Mutational analysis of a minibinder against a LysM-like domain

The target was a LysM-like peptidoglycan-binding domain-containing protein from Gammaproteobacteria.

Target sequence: HFSSVVDTPKVSPSETTQGNWQSYQVQTGKTLAQLFRDNNLPVNDVFAMAQVEGSDKPLSNLKAGQEVKIMLDAQGAVTALAIETPENTEVLFSRQNDGSYRREH

Starting minibinder sequence: SPPDDFIETILKMIIDVAEDDKELEEYMKNFIKKLSKKQRKVLKKILEEYEKEHPTEKVKEYAKIIKRLLKEADN

Co-folded model of the target and the binder:
């Protein structure tokens, strides 16, 4: 009934300590903007991503219990957002240098 | 797909998440400054339809503020 524990390779941090993903759960009746507000994340980044989310509207159609992963830099700024849709596809947004976003997939 | 359909989505998000007039003004100013003149006309039309569908005191107050901000952006 037991399986062996396998080694987990150690991930070395980069010099800038960037790339930390934080995981959040969508609560019943809550939008992505409300999730950002409730977690002290910049709400304007939600609006910036909404401009490029596309016609399938994955950010506007989040379901309760769905996981949202948000990448923060050392200053607490959002640099990326990833979600897995109920159809098991990944949606990924990356922040560009001018503060706008690009949908990667 | 229409290039402006995000306008209605973001308008609804801002109205929903803003807790007072100050936050509404901040979010809407930031959004409006990124819009073209054509897109601001689309936003005004969408706002007028939203008011008809949701005739609450909150929406009436917020719509007044948004219309003022749109007028200011056109100057």
């Amino acid at each position: 009934h037991f399986s062996s524990v396998v080694d987990t390779p150690k991930v070395s941090p980069s010099e800038t300590t960037q790339g930390n993903w934080q995981s959040y759960q969508v609560q019943t009746g809550k939008t992505l903007a409300q999730l950002f507000r409730d977690n002290n994340l910049p709400v304007n980044d939600v609006f910036a991503m909404a401009q490029v989310e596309g016609s399938d509207k994955p950010l506007s159609n989040l379901k309760a219990g769905q996981e949202v992963k948000i990448m923060l830099d050392a200053q607490g700024a959002v640099t990326a957002l990833a979600i897995e849709t109920p159809e098991n596809t990944e949606v990924l947004f990356s922040r560009q240098n001018d503060g706008s976003y690009r949908r990667e997939h | 797909s229409p290039p402006d359909d995000f306008i209605e989505t973001i308008l609804k998000m801002i109205i929903d998440v803003a807790e007072d007039d100050k936050e509404l003004e901040e979010y809407m100013k930031n959004f409006i400054k990124k819009l073209s003149k054509k897109q601001r006309k689309v936003l005004k039309k969408i706002l007028e339809e939203y008011e008809k569908e949701h005739p609450t005191e909150k929406v009436k107050e917020y719509a007044k503020i948004i219309k003022r901000l749109l007028k200011e952006a056109d100057n």

Nothing here rests on binding measurements, as all structures and effects were predicted.

As a result of A18P+F31L, predicted affinity fell sharply, and the starting sequence remained the working design. The binder's loop residue Ala18 had only grazed target Arg37, as its Phe31, in helix 2, had grazed target Gln51. The variant could not be placed reliably on the target. With so little contact at stake, a change in the binder's own shape was a plausible cause.

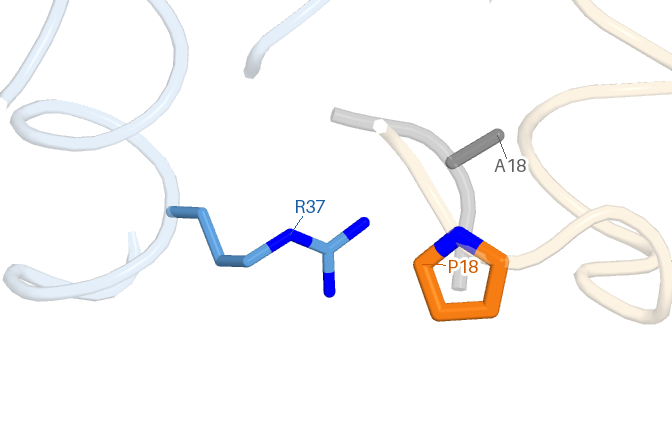
A18P near target Arg37, with the variant laid onto the earlier pose (old side chain gray, new orange, target residues blue). These views use one predicted model apiece and draw its polar contacts as dashes; the discussion ignores those that don't recur across predictions.

For variant I10V+E19R, predicted affinity was higher, and it became the working design. In helix 1, Ile10 had lain against target Phe47, Ala50 and Gln51, whereas the smaller valine met only Phe47. In the loop, Arg19 still touched target Arg37 but replaced a salt bridge with a like charge. Binder Tyr27 also lost its hydrogen bond to Arg37. These contacts did not explain the gain.

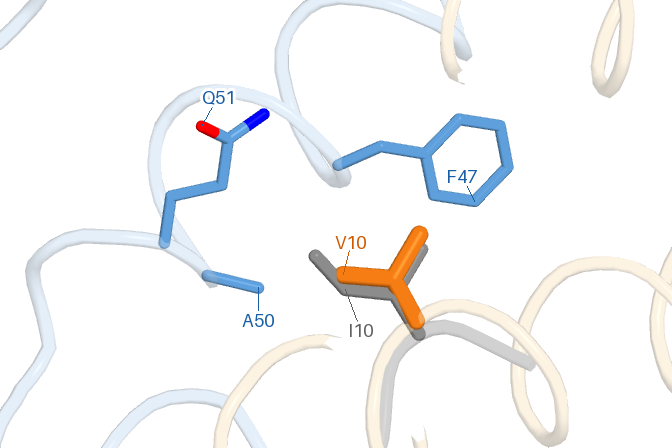
I10V beside target Phe47, Ala50 and Gln51.

The M13H+D16K variant was predicted to associate far less readily than the working design. In helix 1, His13 kept methionine's contact with target Phe47 and hydrogen-bonded to Ser60, but left Ala50. Lys16 rested on target Thr31, giving up the aspartate's hydrogen bond to Gln34. A polar ring may have suited the hydrophobic Phe47 and Ala50 patch poorly.

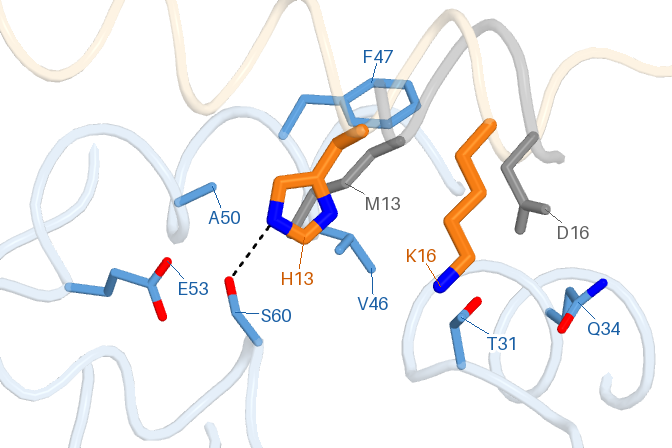
M13H+D16K with target Thr31, Gln34, Phe47, Ala50 and Ser60.

With V10T+Y27F, modelled affinity dropped steeply. Thr10 touched target Phe47 as valine had, but brought a hydroxyl to a nonpolar surface. In helix 2, Phe27 kept the tyrosine's contact with Phe47 while losing target Val43, and binder Met13 slipped off Ala50. Either mutation could have loosened the hydrophobic center of the interface.

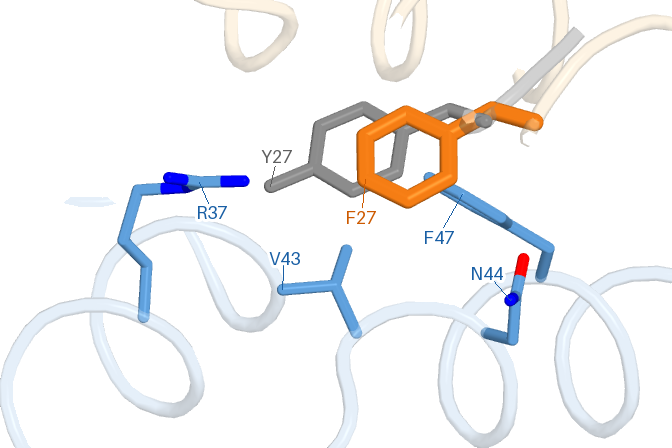
Y27F among target Arg37, Val43, Asn44 and Phe47.

Variant R19W+N30T had a much lower predicted affinity than the working design. Trp19 scarcely reached target Arg37, against which the arginine had rested, while Thr30 in helix 2 preserved the asparagine's contact with target Asn44. Removing the like charge thus brought no net benefit, and the small contact changes left the size of the loss unexplained.

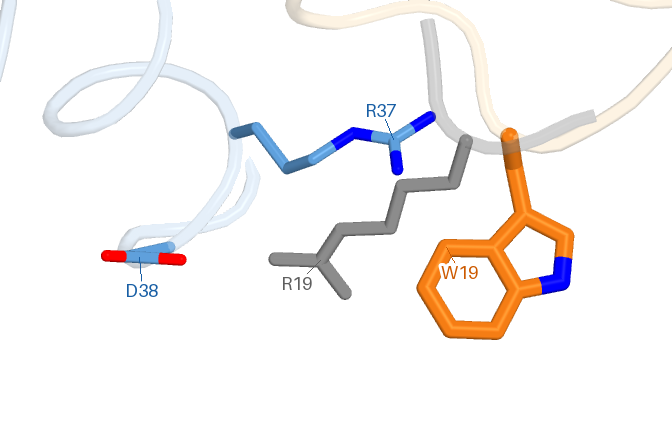
R19W near target Arg37 and Asp38.

The F6K+I14T variant was expected to bind far less readily, and no dependable pose emerged. In helix 1, Phe6 had covered target Gln51 and Ile14 had met Phe47. Placing a charge and a hydroxyl on this face probably left too little nonpolar surface to seat the helix.

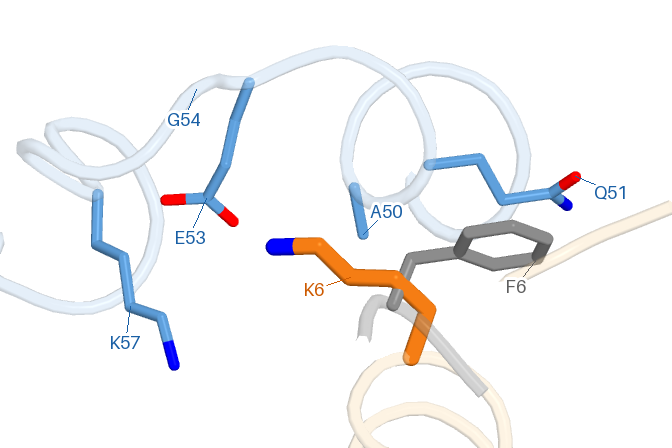
F6K near target Ala50, Gln51, Glu53 and Lys57.

Following F6S+V17W, predicted affinity decreased. Ser6 still touched target Gln51. At the end of helix 1, Val17 had contacted target Ala33, Gln34, Arg37 and Phe47; tryptophan exchanged Gln34 for Val43 and made a backbone hydrogen bond to Arg37. Binder Val10, Asp16 and Asn30 lost their contacts with Phe47, Gln34 and Asn44, respectively, suggesting that the bulky ring may have displaced the binder.

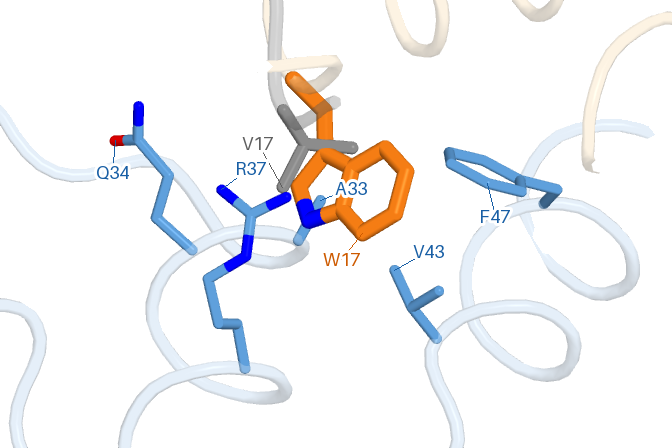
V17W among target Ala33, Gln34, Arg37, Val43 and Phe47.

For F6M+I14F, computed affinity lay far below that of the working design. Met6 retained target Gln51 and Phe14 retained Phe47, but in helix 2 Tyr27 left target Val43 and Asn30 left Asn44. A ring at position 14 may have been too large, pushing the neighboring helix away.

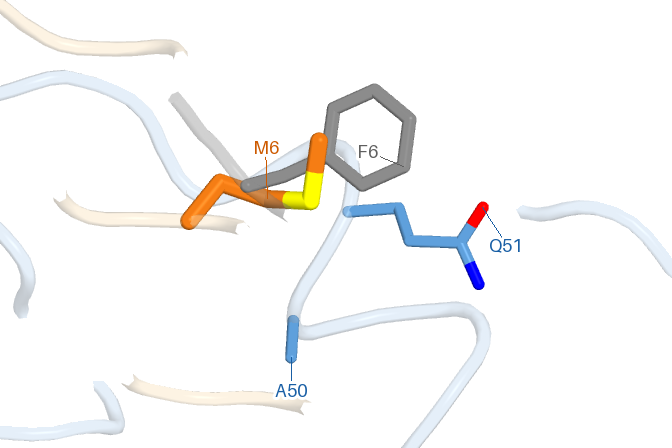
F6M beside target Ala50 and Gln51.

The M13L+V17Q variant was predicted to associate much less readily. Leu13 held target Phe47 but missed Ala50, perhaps because it lacked methionine's reach. Gln17 touched target Ala33 and Phe47 and bonded to Arg37 through its backbone, but its amide found no target partner. Binder Asp16 lost its bond to Gln34, and Val10 moved from Phe47 to Ala50 and Gln51.

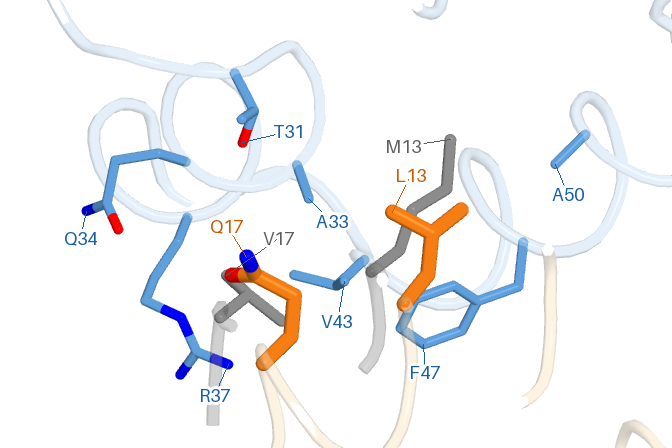
M13L+V17Q with target Thr31, Ala33, Gln34, Arg37, Phe47 and Ala50.

As a result of M13W+Y27V, predicted affinity declined greatly. Trp13 extended beyond target Phe47 and Ala50 to Thr31, Ala33, Val46, Leu59 and Ser60, while the short Val27 kept Phe47 but lost Val43. Binder Thr9 no longer hydrogen-bonded to target Lys57, and Val17 left Arg37. A broader footprint at one position apparently did not offset losses around it.

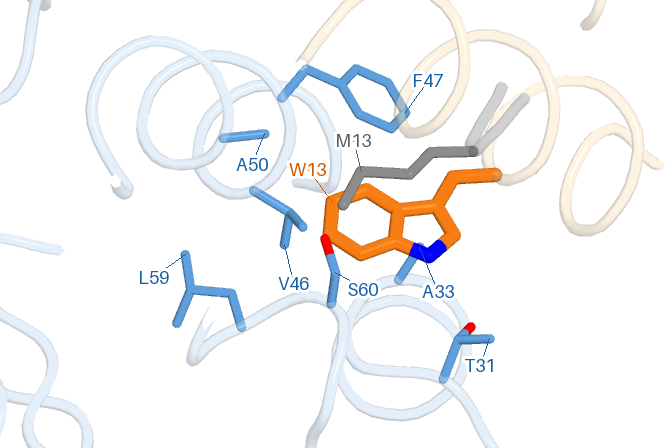
M13W among target Thr31, Ala33, Val46, Phe47, Ala50, Leu59 and Ser60.

Variant I14V+E26N showed lower modelled affinity than the working design. Val14 still met target Phe47, with one carbon fewer to bury. In helix 2, Glu26 had brushed target Asn44, but Asn26 made no lasting contact, and binder Asn30 also lost Asn44. The smaller residue at position 14 may have supported this region less well.

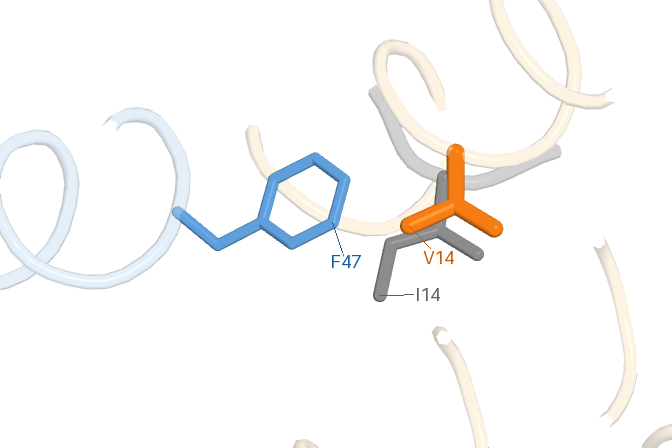
I14V beside target Phe47.

The V17E+E26N variant was predicted to associate more readily and became the working design. Glu17 kept target Ala33 and Phe47, hydrogen-bonded to Thr31 and made a backbone bond to Arg37. This time Asn26 hydrogen-bonded to target Asn44. Binder Val10 shifted from Phe47 to Ala50 and Gln51, and Asp16 lost its bond to Gln34. The new bonds on either side of the hydrophobic patch probably outweighed these losses, although E26N had not sufficed alongside I14V.

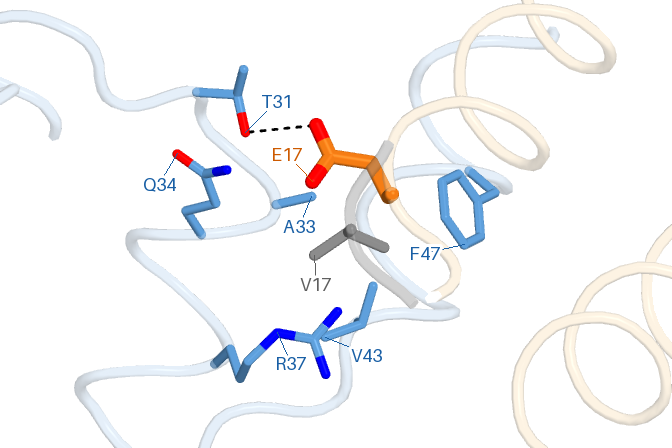
V17E among target Thr31, Ala33, Gln34, Arg37 and Phe47.

With E23Q+Y27F, computed affinity fell markedly. In helix 2, Gln23 reduced the salt bridge with target Arg37 to a neutral hydrogen bond, although binder Glu17 gained a bridge to that arginine. Phe27 retained target Val43 and Phe47 and added Asn44. Both variants carrying Y27F had fared badly, hinting at a role for the hydroxyl, but neither isolated it.

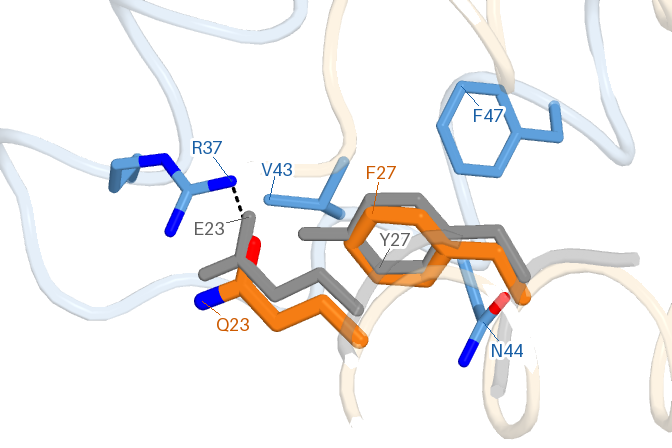
E23Q+Y27F with target Arg37, Val43, Asn44 and Phe47.

For E17M+Y27W, predicted affinity was below that of the working design. Met17 lay against target Ala33, Gln34 and Arg37 and kept the backbone bond, but lost the Thr31 hydrogen bond and the Phe47 contact. Trp27 retained target Val43 and Phe47, while binder Asn26 and Asn30 both left Asn44. Losing polar anchors on both flanks was a likely cost.

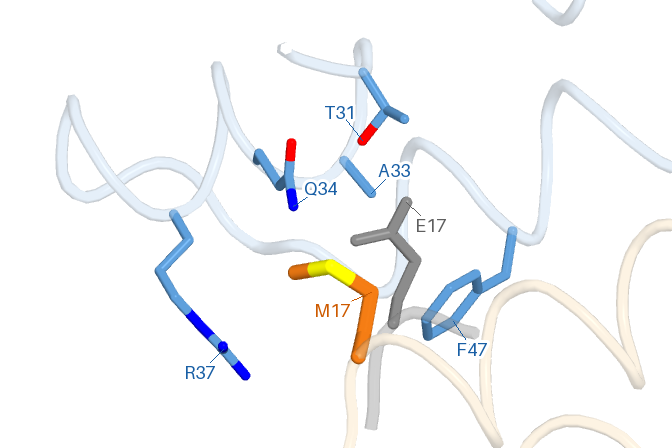
E17M among target Thr31, Ala33, Gln34, Arg37 and Phe47.

The M13E+E23P variant was expected to associate far less readily and could not be positioned with confidence. Glu13 introduced a charge where methionine had covered target Phe47 and Ala50. Pro23 removed the carboxylate that paired with target Arg37 and could have distorted helix 2. Either might have disrupted the interface.

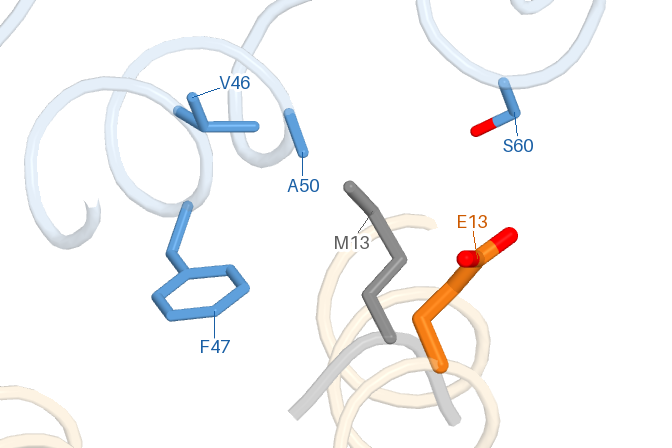
M13E near target Val46, Phe47, Ala50 and Ser60, with the variant laid onto the earlier pose.

Following F6M+K34R, predicted affinity rose, and both mutations entered the working design. Met6 replaced phenylalanine against target Gln51. In helix 2, Lys34 had only skimmed target Ala48, Gln51 and Gly99, whereas the longer arginine settled on Ser100 in a strand. Binder Thr9 also gained packing against Lys57. Arginine's reach may have helped, and the acceptance of Met6 here pointed to I14F as the likelier liability in F6M+I14F.

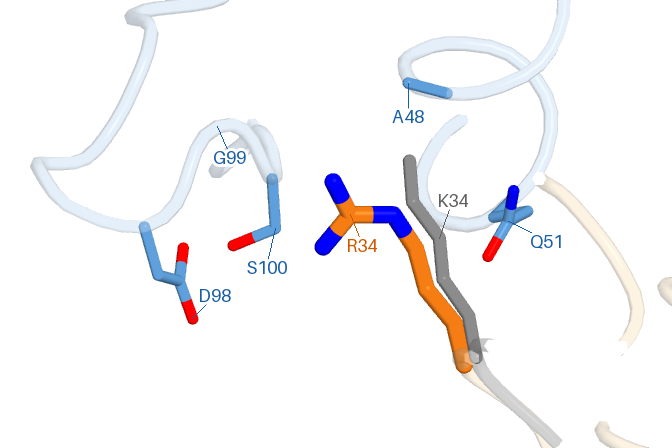
K34R near target Ala48, Gln51, Asp98, Gly99 and Ser100.

Variant V10P+I14L had a far lower predicted affinity than the working design. Pro10 still touched target Ala50 and Gln51, and Leu14 still touched Phe47, but binder Thr9 lost its packing on Lys57 and Asn26 its bond to Asn44. Proline, which cannot donate a backbone hydrogen bond, may have bent helix 1.

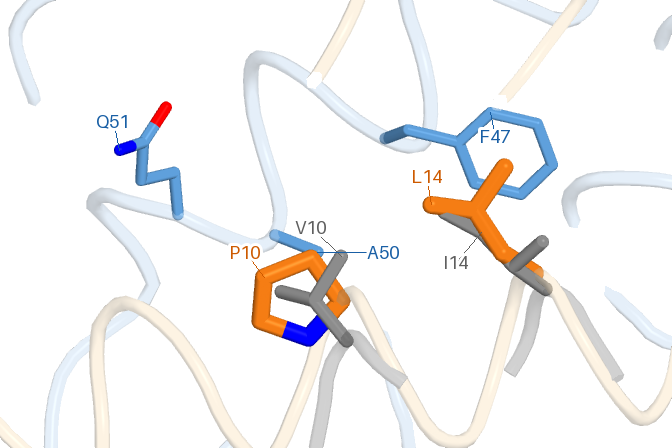
V10P+I14L with target Phe47, Ala50 and Gln51.

The best design overall carried F6M+I10V+V17E+E19R+E26N+K34R. It was predicted to bind far better than the starting design, through a confidently modelled interface.

Final sequence: SPPDDMIETVLKMIIDEARDDKELENYMKNFIKRLSKKQRKVLKKILEEYEKEHPTEKVKEYAKIIKRLLKEADN

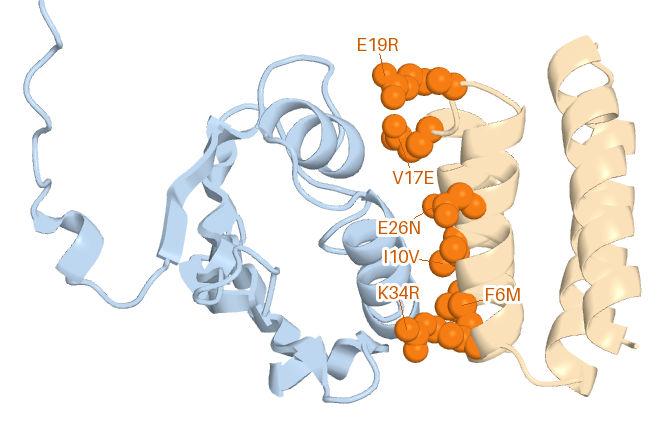
The final complex, with the target pale blue, the binder pale orange and side chains differing from the start as orange spheres.

Taken together, the predictions favored a hydrophobic center over target Phe47, Ala50 and Val43, supplied by the binder's flexible Met13, aliphatic Ile14 and aromatic Tyr27, with Val10, Met6 and Phe31 against target Gln51. Around it they favored matched polar groups: binder Asp5 and Thr9 for Lys57, Glu17 for Thr31, Glu23 and the Tyr27 hydroxyl (bonded again in the final model) for Arg37, and Asn26 and Asn30 for Asn44. Binder Arg34 extended the interface to Ser100, and Arg19 was tolerated beside Arg37 despite its charge.

The predictions disfavored variants with prolines in the helices or connecting loop, polar residues at binder positions 6, 10, 13 or 14, added bulk at 13, 14 or 17, or any tested replacement of Met13, Ile14 or Tyr27. Because mutations were always made in pairs, these preferences for single positions remained inferences.